# Nanobody mutations against a Rhizopus HEPN domain-containing protein

The target was a HEPN domain-containing protein from Rhizopus: MSFQDKDIRAFEKSFQIAADEMVYAIESQGSIYYRGDFLAASEAVHLCIDQFHDLLHSLKPDKSHIFQLKWSEPLFKLRSRLDSLPSPKDKDN

The starting binder was a nanobody, numbered sequentially along its chain: EVQLVESGGGVVQPGGSLRLSCVASRITVISSRMAWYRQTPGNQRDWLATIIPGGITTYADSVKGRFTVSRDNAKNTVYLQMNSLRPEDTALYYCRDSRRGYWGQGTLVTVSS

Here is the predicted structure of the unmutated complex.
């Protein structure tokens, strides 16, 4: 397994973690759990975006193109889902 | 059956430090969503900190910069390092496996002169 394949697998794991965290945040809206779940989801998605961009710059051109085609839309959708969530607030209103 | 056992609570002066431990059984903390909460009488449990698979940590504003969550995978333990403690940090502290919804029994922290 090449170093580039390990980096792609690490991204894929980070994406799955971010997707799972998003489910927790979506499901905990209105509860005492939401603020923590939202912040965890937000950080997981931002890490995923950073790793995506790092890989676009570090992968060889042919792998970079294939990687971008496969993952740009799923990552955009995940980010858009996060952006649609209500901001957590300490106030109950 | 999953068990979470908190320890490390006690009485400390303002400005002091404590490290809480949460030892888990029948789950693996490296792959779990673990969080710390605290509770004062008559109030809901307040979220403090979370550590998720992959090692991302997040904190409530009231403790950010003073508290640090971490884990030791070999000991299957999650820690909460609490520095610069204040009287308002006095509470019962709980760890929680958020994926499965399990709670520990809590450990009492009292910050007073």

All structures here were computer models, and all binding outcomes were predicted from them rather than measured.

## Trial 1: threonine 58 to valine

The binder's Thr58, in CDR2, rested against the target's Leu39 and Glu43. Judged against the starting design, valine conferred improved predicted binding and was carried forward. Val58 kept both contacts and added the target's Ala40. Valine has threonine's shape with a methyl in place of the hydroxyl, which probably suited this largely nonpolar patch of helix.

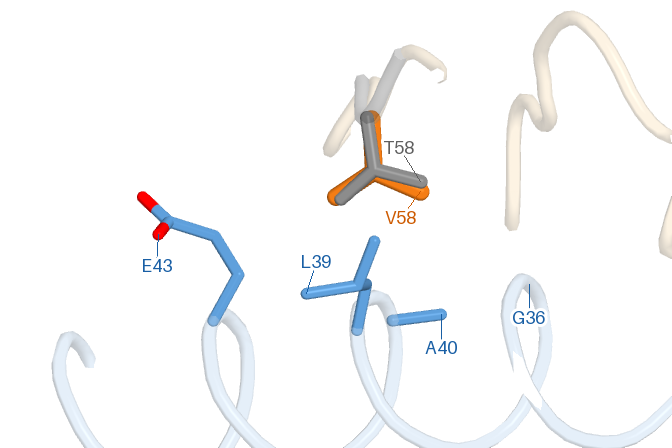
Threonine 58 to valine, with the old side chain in gray, the new one in orange, and the target's Gly36, Leu39, Ala40 and Glu43 in blue. Throughout, dashed lines are the polar contacts of just the one model drawn; the text counts only contacts that most of the models share.

## Trial 2: arginine 33 to glycine

The binder's Arg33, in CDR1, lay against the target's Glu21 and Tyr24 and formed salt bridges with Glu21 and Asp37. The prediction placed glycine far below the best design so far, so arginine stayed. The variant could not be positioned reliably on the target. Removing the side chain presumably left a gap and deprived the acidic groups of a partner.

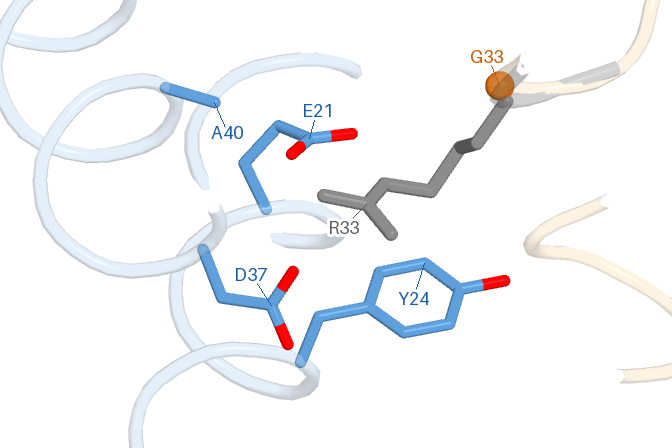
Arginine 33 to glycine, overlaid on the earlier design's pose, with the target's Glu21, Tyr24, Asp37 and Ala40.

## Trial 3: proline 53 to asparagine

The binder's Pro53, in CDR2, only grazed the target's Ile17. The predicted outcome for asparagine was essentially no change in affinity, and proline was retained. Asn53 settled more fully against Ile17, but a polar amide probably gained little from a hydrocarbon neighbor.

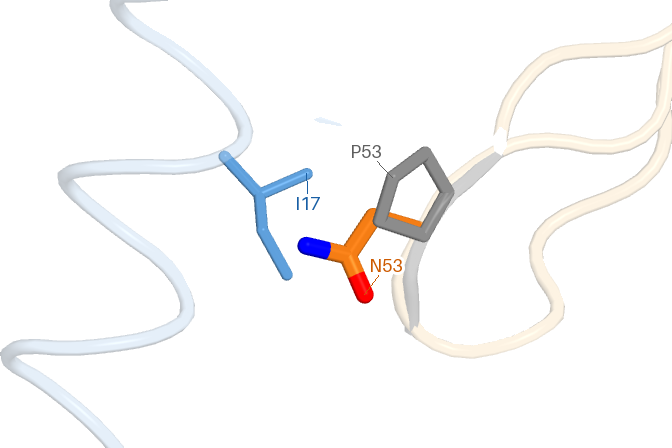
Proline 53 to asparagine, with the target's Ile17.

## Trial 4: proline 53 to arginine

The same proline, lightly touching the target's Ile17, was next replaced by a long, positively charged residue. Introducing arginine left the predicted affinity about the same, so it was not adopted. Arg53 leaned on Ile17 and formed a salt bridge with the target's Asp20. Such pairs can yield little, because both charges give up favorable interactions with water.

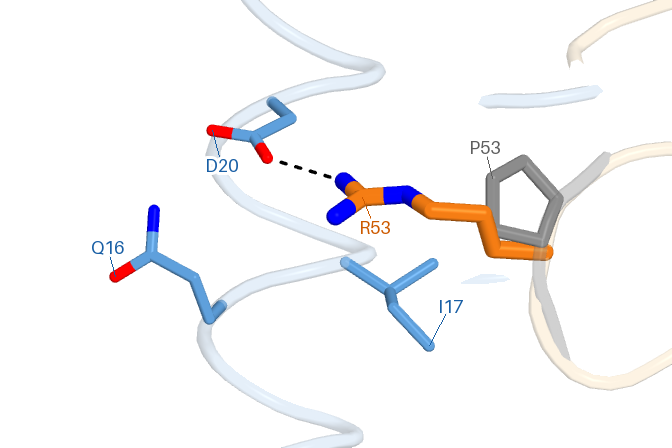
Proline 53 to arginine, with the target's Gln16, Ile17 and Asp20.

## Trial 5: serine 98 to aspartate

The binder's Ser98, in CDR3, made marginal contact with the target's Tyr24. Once aspartate was introduced, the modeled interaction weakened, and the mutation was dropped. Asp98 sat close to the target's Asp37, making repulsion between the negative charges the likely cause.

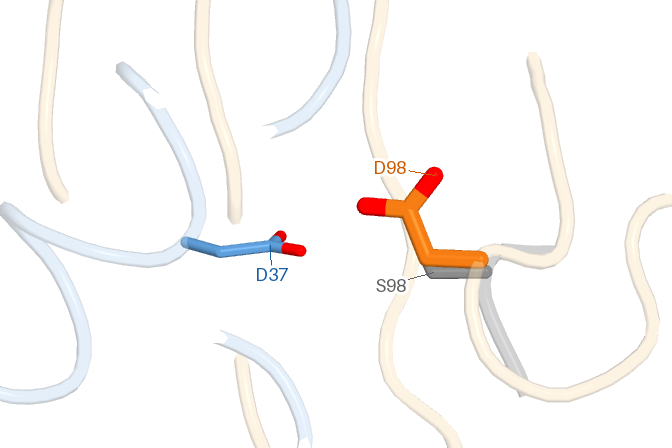
Serine 98 to aspartate, with the target's Asp37.

## Trial 6: arginine 33 to tyrosine

Here an aromatic ring replaced the binder's Arg33, which paired with the target's Glu21 and Asp37 and touched Tyr24. Against the best design so far, tyrosine conferred greatly diminished predicted binding and was discarded. No dependable binding arrangement emerged. Tyrosine can donate a hydrogen bond, but its rigid ring probably could not fit while serving both acidic residues.

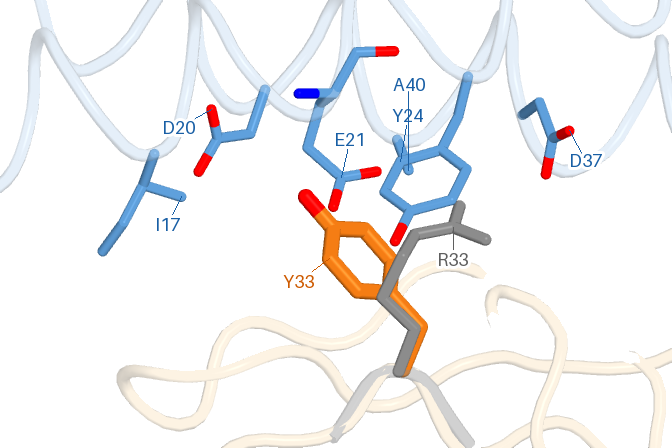
Arginine 33 to tyrosine, overlaid on the earlier design's pose, with target residues including Glu21, Tyr24 and Asp37.

## Trial 7: isoleucine 52 to leucine

The binder's Ile52, in CDR2, pressed against the target's Glu21. The model ranked leucine below the best design so far, so isoleucine stayed. Leu52 still touched Glu21 and also reached the target's Ala40, so the contacts did not explain the loss. Leucine branches farther from the backbone, and that shape may have fitted less comfortably.

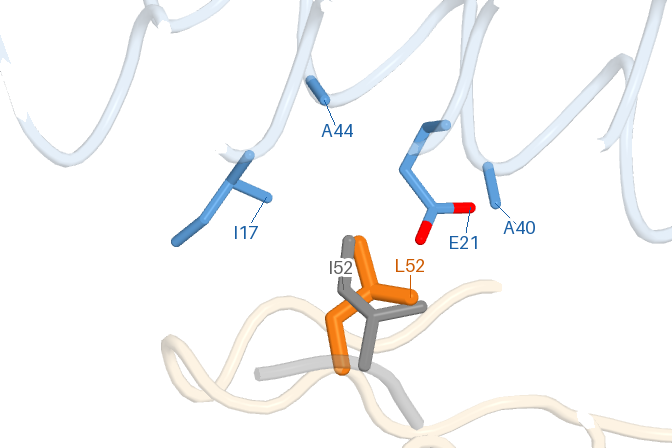
Isoleucine 52 to leucine, with the target's Ile17, Glu21, Ala40 and Ala44.

## Trial 8: isoleucine 52 to threonine

The same isoleucine, beside the target's Glu21, was exchanged for a smaller, polar residue. The predicted outcome was a large loss of affinity, and threonine was set aside. Thr52 kept the Glu21 contact, which left no obvious explanation. Threonine branches like isoleucine but offers less nonpolar bulk; together with leucine, it suggested that both shape and hydrophobic volume mattered.

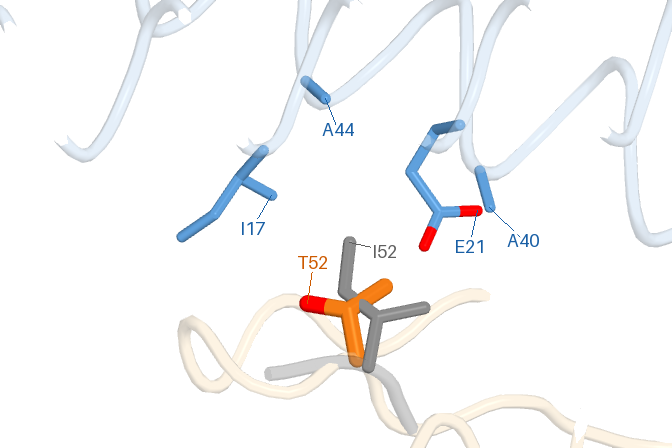
Isoleucine 52 to threonine, with the target's Ile17, Glu21, Ala40 and Ala44.

## Trial 9: tyrosine 59 to arginine

The binder's Tyr59, in CDR2, just brushed the target's Leu39. Introducing arginine left the expected affinity roughly unchanged, and tyrosine remained. Arg59 touched Leu39 just as faintly, suggesting that the position was too peripheral for its chemistry to matter much.

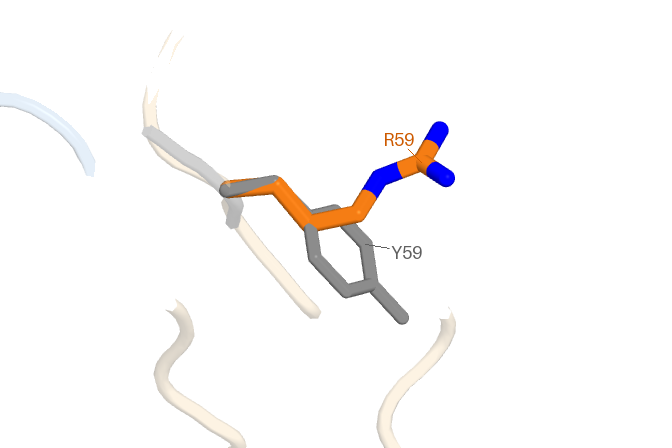
Tyrosine 59 to arginine, with no target residue close enough to be drawn.

## Trial 10: arginine 99 to valine

The binder's Arg99, in CDR3, lay against the target's Tyr24. With valine in place, the modeled interaction persisted largely unaltered, and the mutation was not kept. The shorter Val99 scarcely reached Tyr24, so arginine's contact with the ring had probably contributed little.

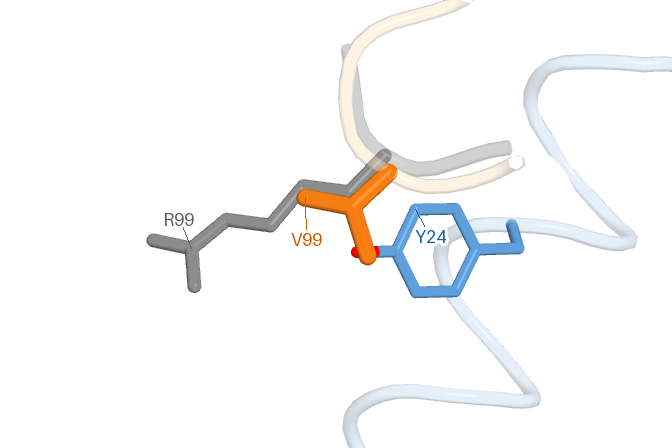
Arginine 99 to valine, with the target's Tyr24.

## Trial 11: threonine 28 to isoleucine

The binder's Thr28, in CDR1, had no consistent contact with the target. Judged against the best design so far, isoleucine conferred no appreciable change in predicted binding, so threonine stayed. Ile28 found no steady partner either, and its added nonpolar surface apparently had nothing to cover.

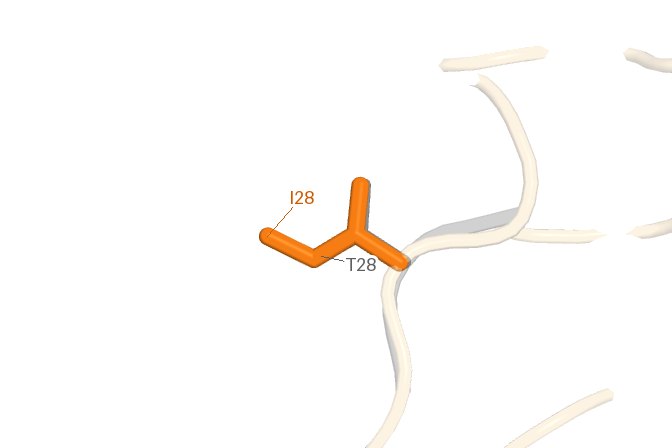
Threonine 28 to isoleucine, with no target residue near enough to appear.

## Trial 12: isoleucine 56 to glutamine

The binder's Ile56, in CDR2, nestled against the target's Glu43, Ala44 and Leu47. The prediction put glutamine far below the best design so far, and it was rejected. Gln56 still touched Glu43 and Leu47 but lost Ala44, and the binder's Trp47 lost contact with the target's Arg35. A flexible, polar side chain probably filled this nonpolar patch poorly, unsettling the interface farther along.

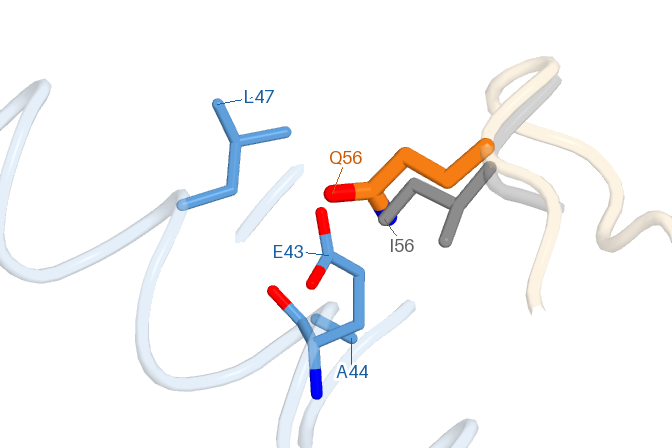
Isoleucine 56 to glutamine, with the target's Glu43, Ala44 and Leu47.

## Trial 13: arginine 33 to isoleucine

A branched hydrocarbon now replaced the binder's Arg33, the partner of the target's Glu21, Tyr24 and Asp37. The predicted outcome was a steep loss of affinity, so arginine stayed. The model found no convincing placement for this variant. Isoleucine cannot donate side-chain hydrogen bonds, and it likely crowded the acidic groups while offering nothing in return.

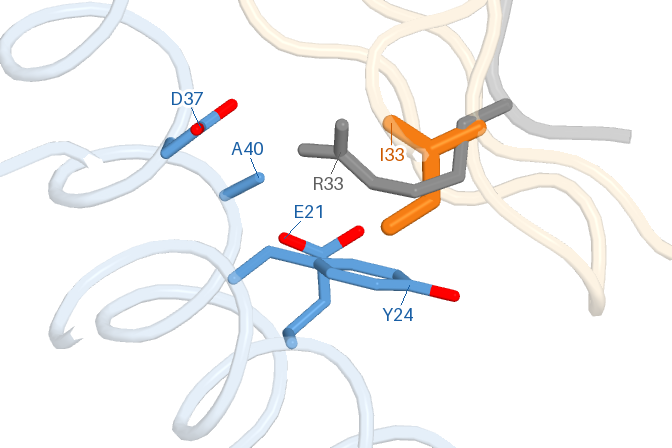
Arginine 33 to isoleucine, overlaid on the earlier design's pose, with the target's Glu21, Tyr24, Asp37 and Ala40.

## Trial 14: arginine 33 to glutamine

The binder's Arg33, with its salt bridges to the target's Glu21 and Asp37 and its contact with Tyr24, was changed to a neutral amide. Introducing glutamine increased the predicted affinity, and it joined Val58 in the best design so far.

Gln33 hydrogen-bonded to both acidic residues and still lay against Glu21 and Tyr24. Nearby, the binder's Ser98 gained packing against Tyr24, while its Arg99 lost contact with that ring. Positive charge was therefore dispensable. Arginine and glutamine share a flexible chain ending in hydrogen-bond donors, which glycine, tyrosine and isoleucine lack, and the shorter glutamine may have fitted more easily.

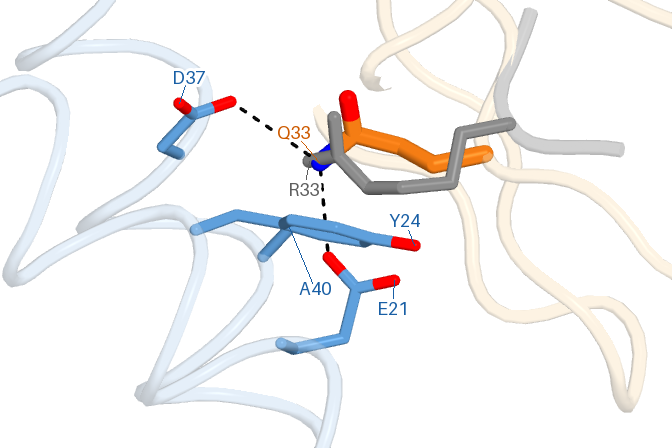
Arginine 33 to glutamine, with the target's Glu21, Tyr24, Asp37 and Ala40.

## Trial 15: arginine 96 to aspartate

The binder's Arg96, in CDR3, rested on the target's Tyr33. Once aspartate was introduced, the modeled interaction stayed about as strong, and arginine was retained. Asp96 only skimmed the ring. Tolerance of both a shorter chain and a reversed charge suggested that this contact carried little weight.

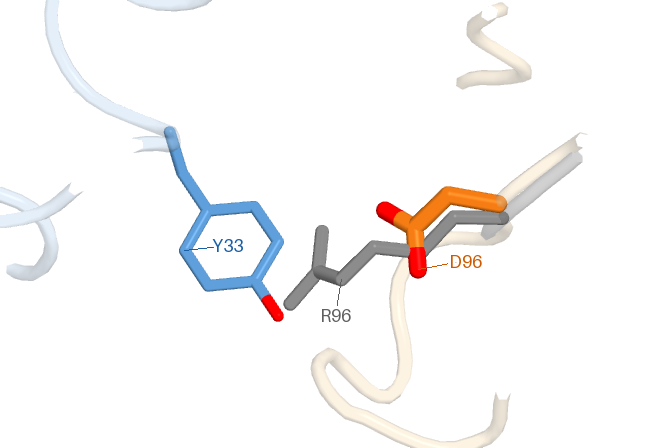
Arginine 96 to aspartate, with the target's Tyr33.

## Trial 16: serine 98 to tryptophan

By this point, the binder's Ser98 both touched and hydrogen-bonded to the target's Tyr24. Compared with the best design so far, tryptophan conferred much poorer predicted binding, and serine stayed. The modeled complex was too uncertain to reveal new contacts. Tryptophan removed serine's hydroxyl and was probably too bulky for the space.

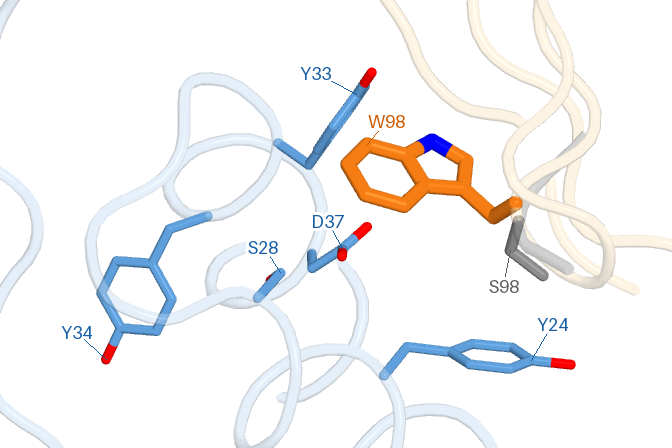
Serine 98 to tryptophan, overlaid on the earlier design's pose, with the target's Tyr24, Ser28, Tyr33, Tyr34 and Asp37.

## The final design

The best design overall combined threonine 58 to valine with arginine 33 to glutamine. It was predicted to bind far better than the starting design, with a confidently modeled interface.

Its sequence was: EVQLVESGGGVVQPGGSLRLSCVASRITVISSQMAWYRQTPGNQRDWLATIIPGGITVYADSVKGRFTVSRDNAKNTVYLQMNSLRPEDTALYYCRDSRRGYWGQGTLVTVSS

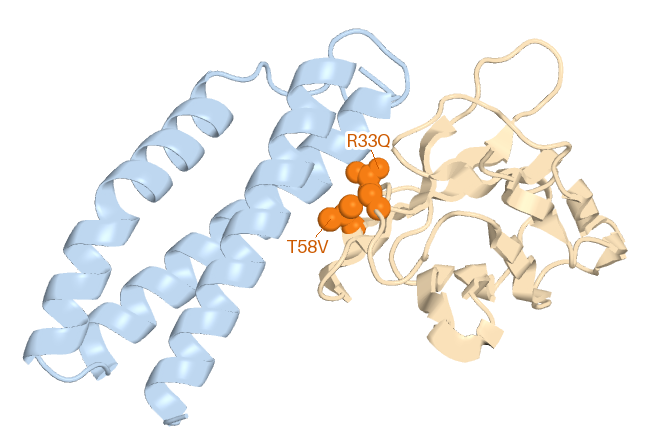
The whole final complex, with the target in pale blue, the binder in pale orange, and the side chains that differ from the start as orange spheres.

## What this target wants from a binder

The predictions favored a flexible hydrogen-bond donor at binder position 33, facing the target's Glu21 and Asp37, with glutamine ahead of arginine. Nearby, they favored a small, uncharged serine at binder position 98, against the target's Tyr24.

In CDR2, they favored nonpolar side chains that branch next to the backbone: Ile52 against the target's Ile17 and Glu21, Ile56 against its Glu43, Ala44 and Leu47, and Val58 against its Leu39, Ala40 and Glu43.

The binder's framework also made contacts, although none was tested by mutation. Its Trp47 covered the target's Arg35, Gly36 and Leu39, and its Tyr37 and Trp103 met the target's Tyr33. Its Gln44 touched the target's Ile32, and its Asp46 formed a salt bridge with the target's Lys91.

The substitutions tried at binder positions 28, 53, 59, 96 and 99 made little predicted difference. The predictions argued against glycine, tyrosine or isoleucine at binder position 33, negative charge or great bulk at 98, polar replacements at 52 and 56, and even leucine at 52.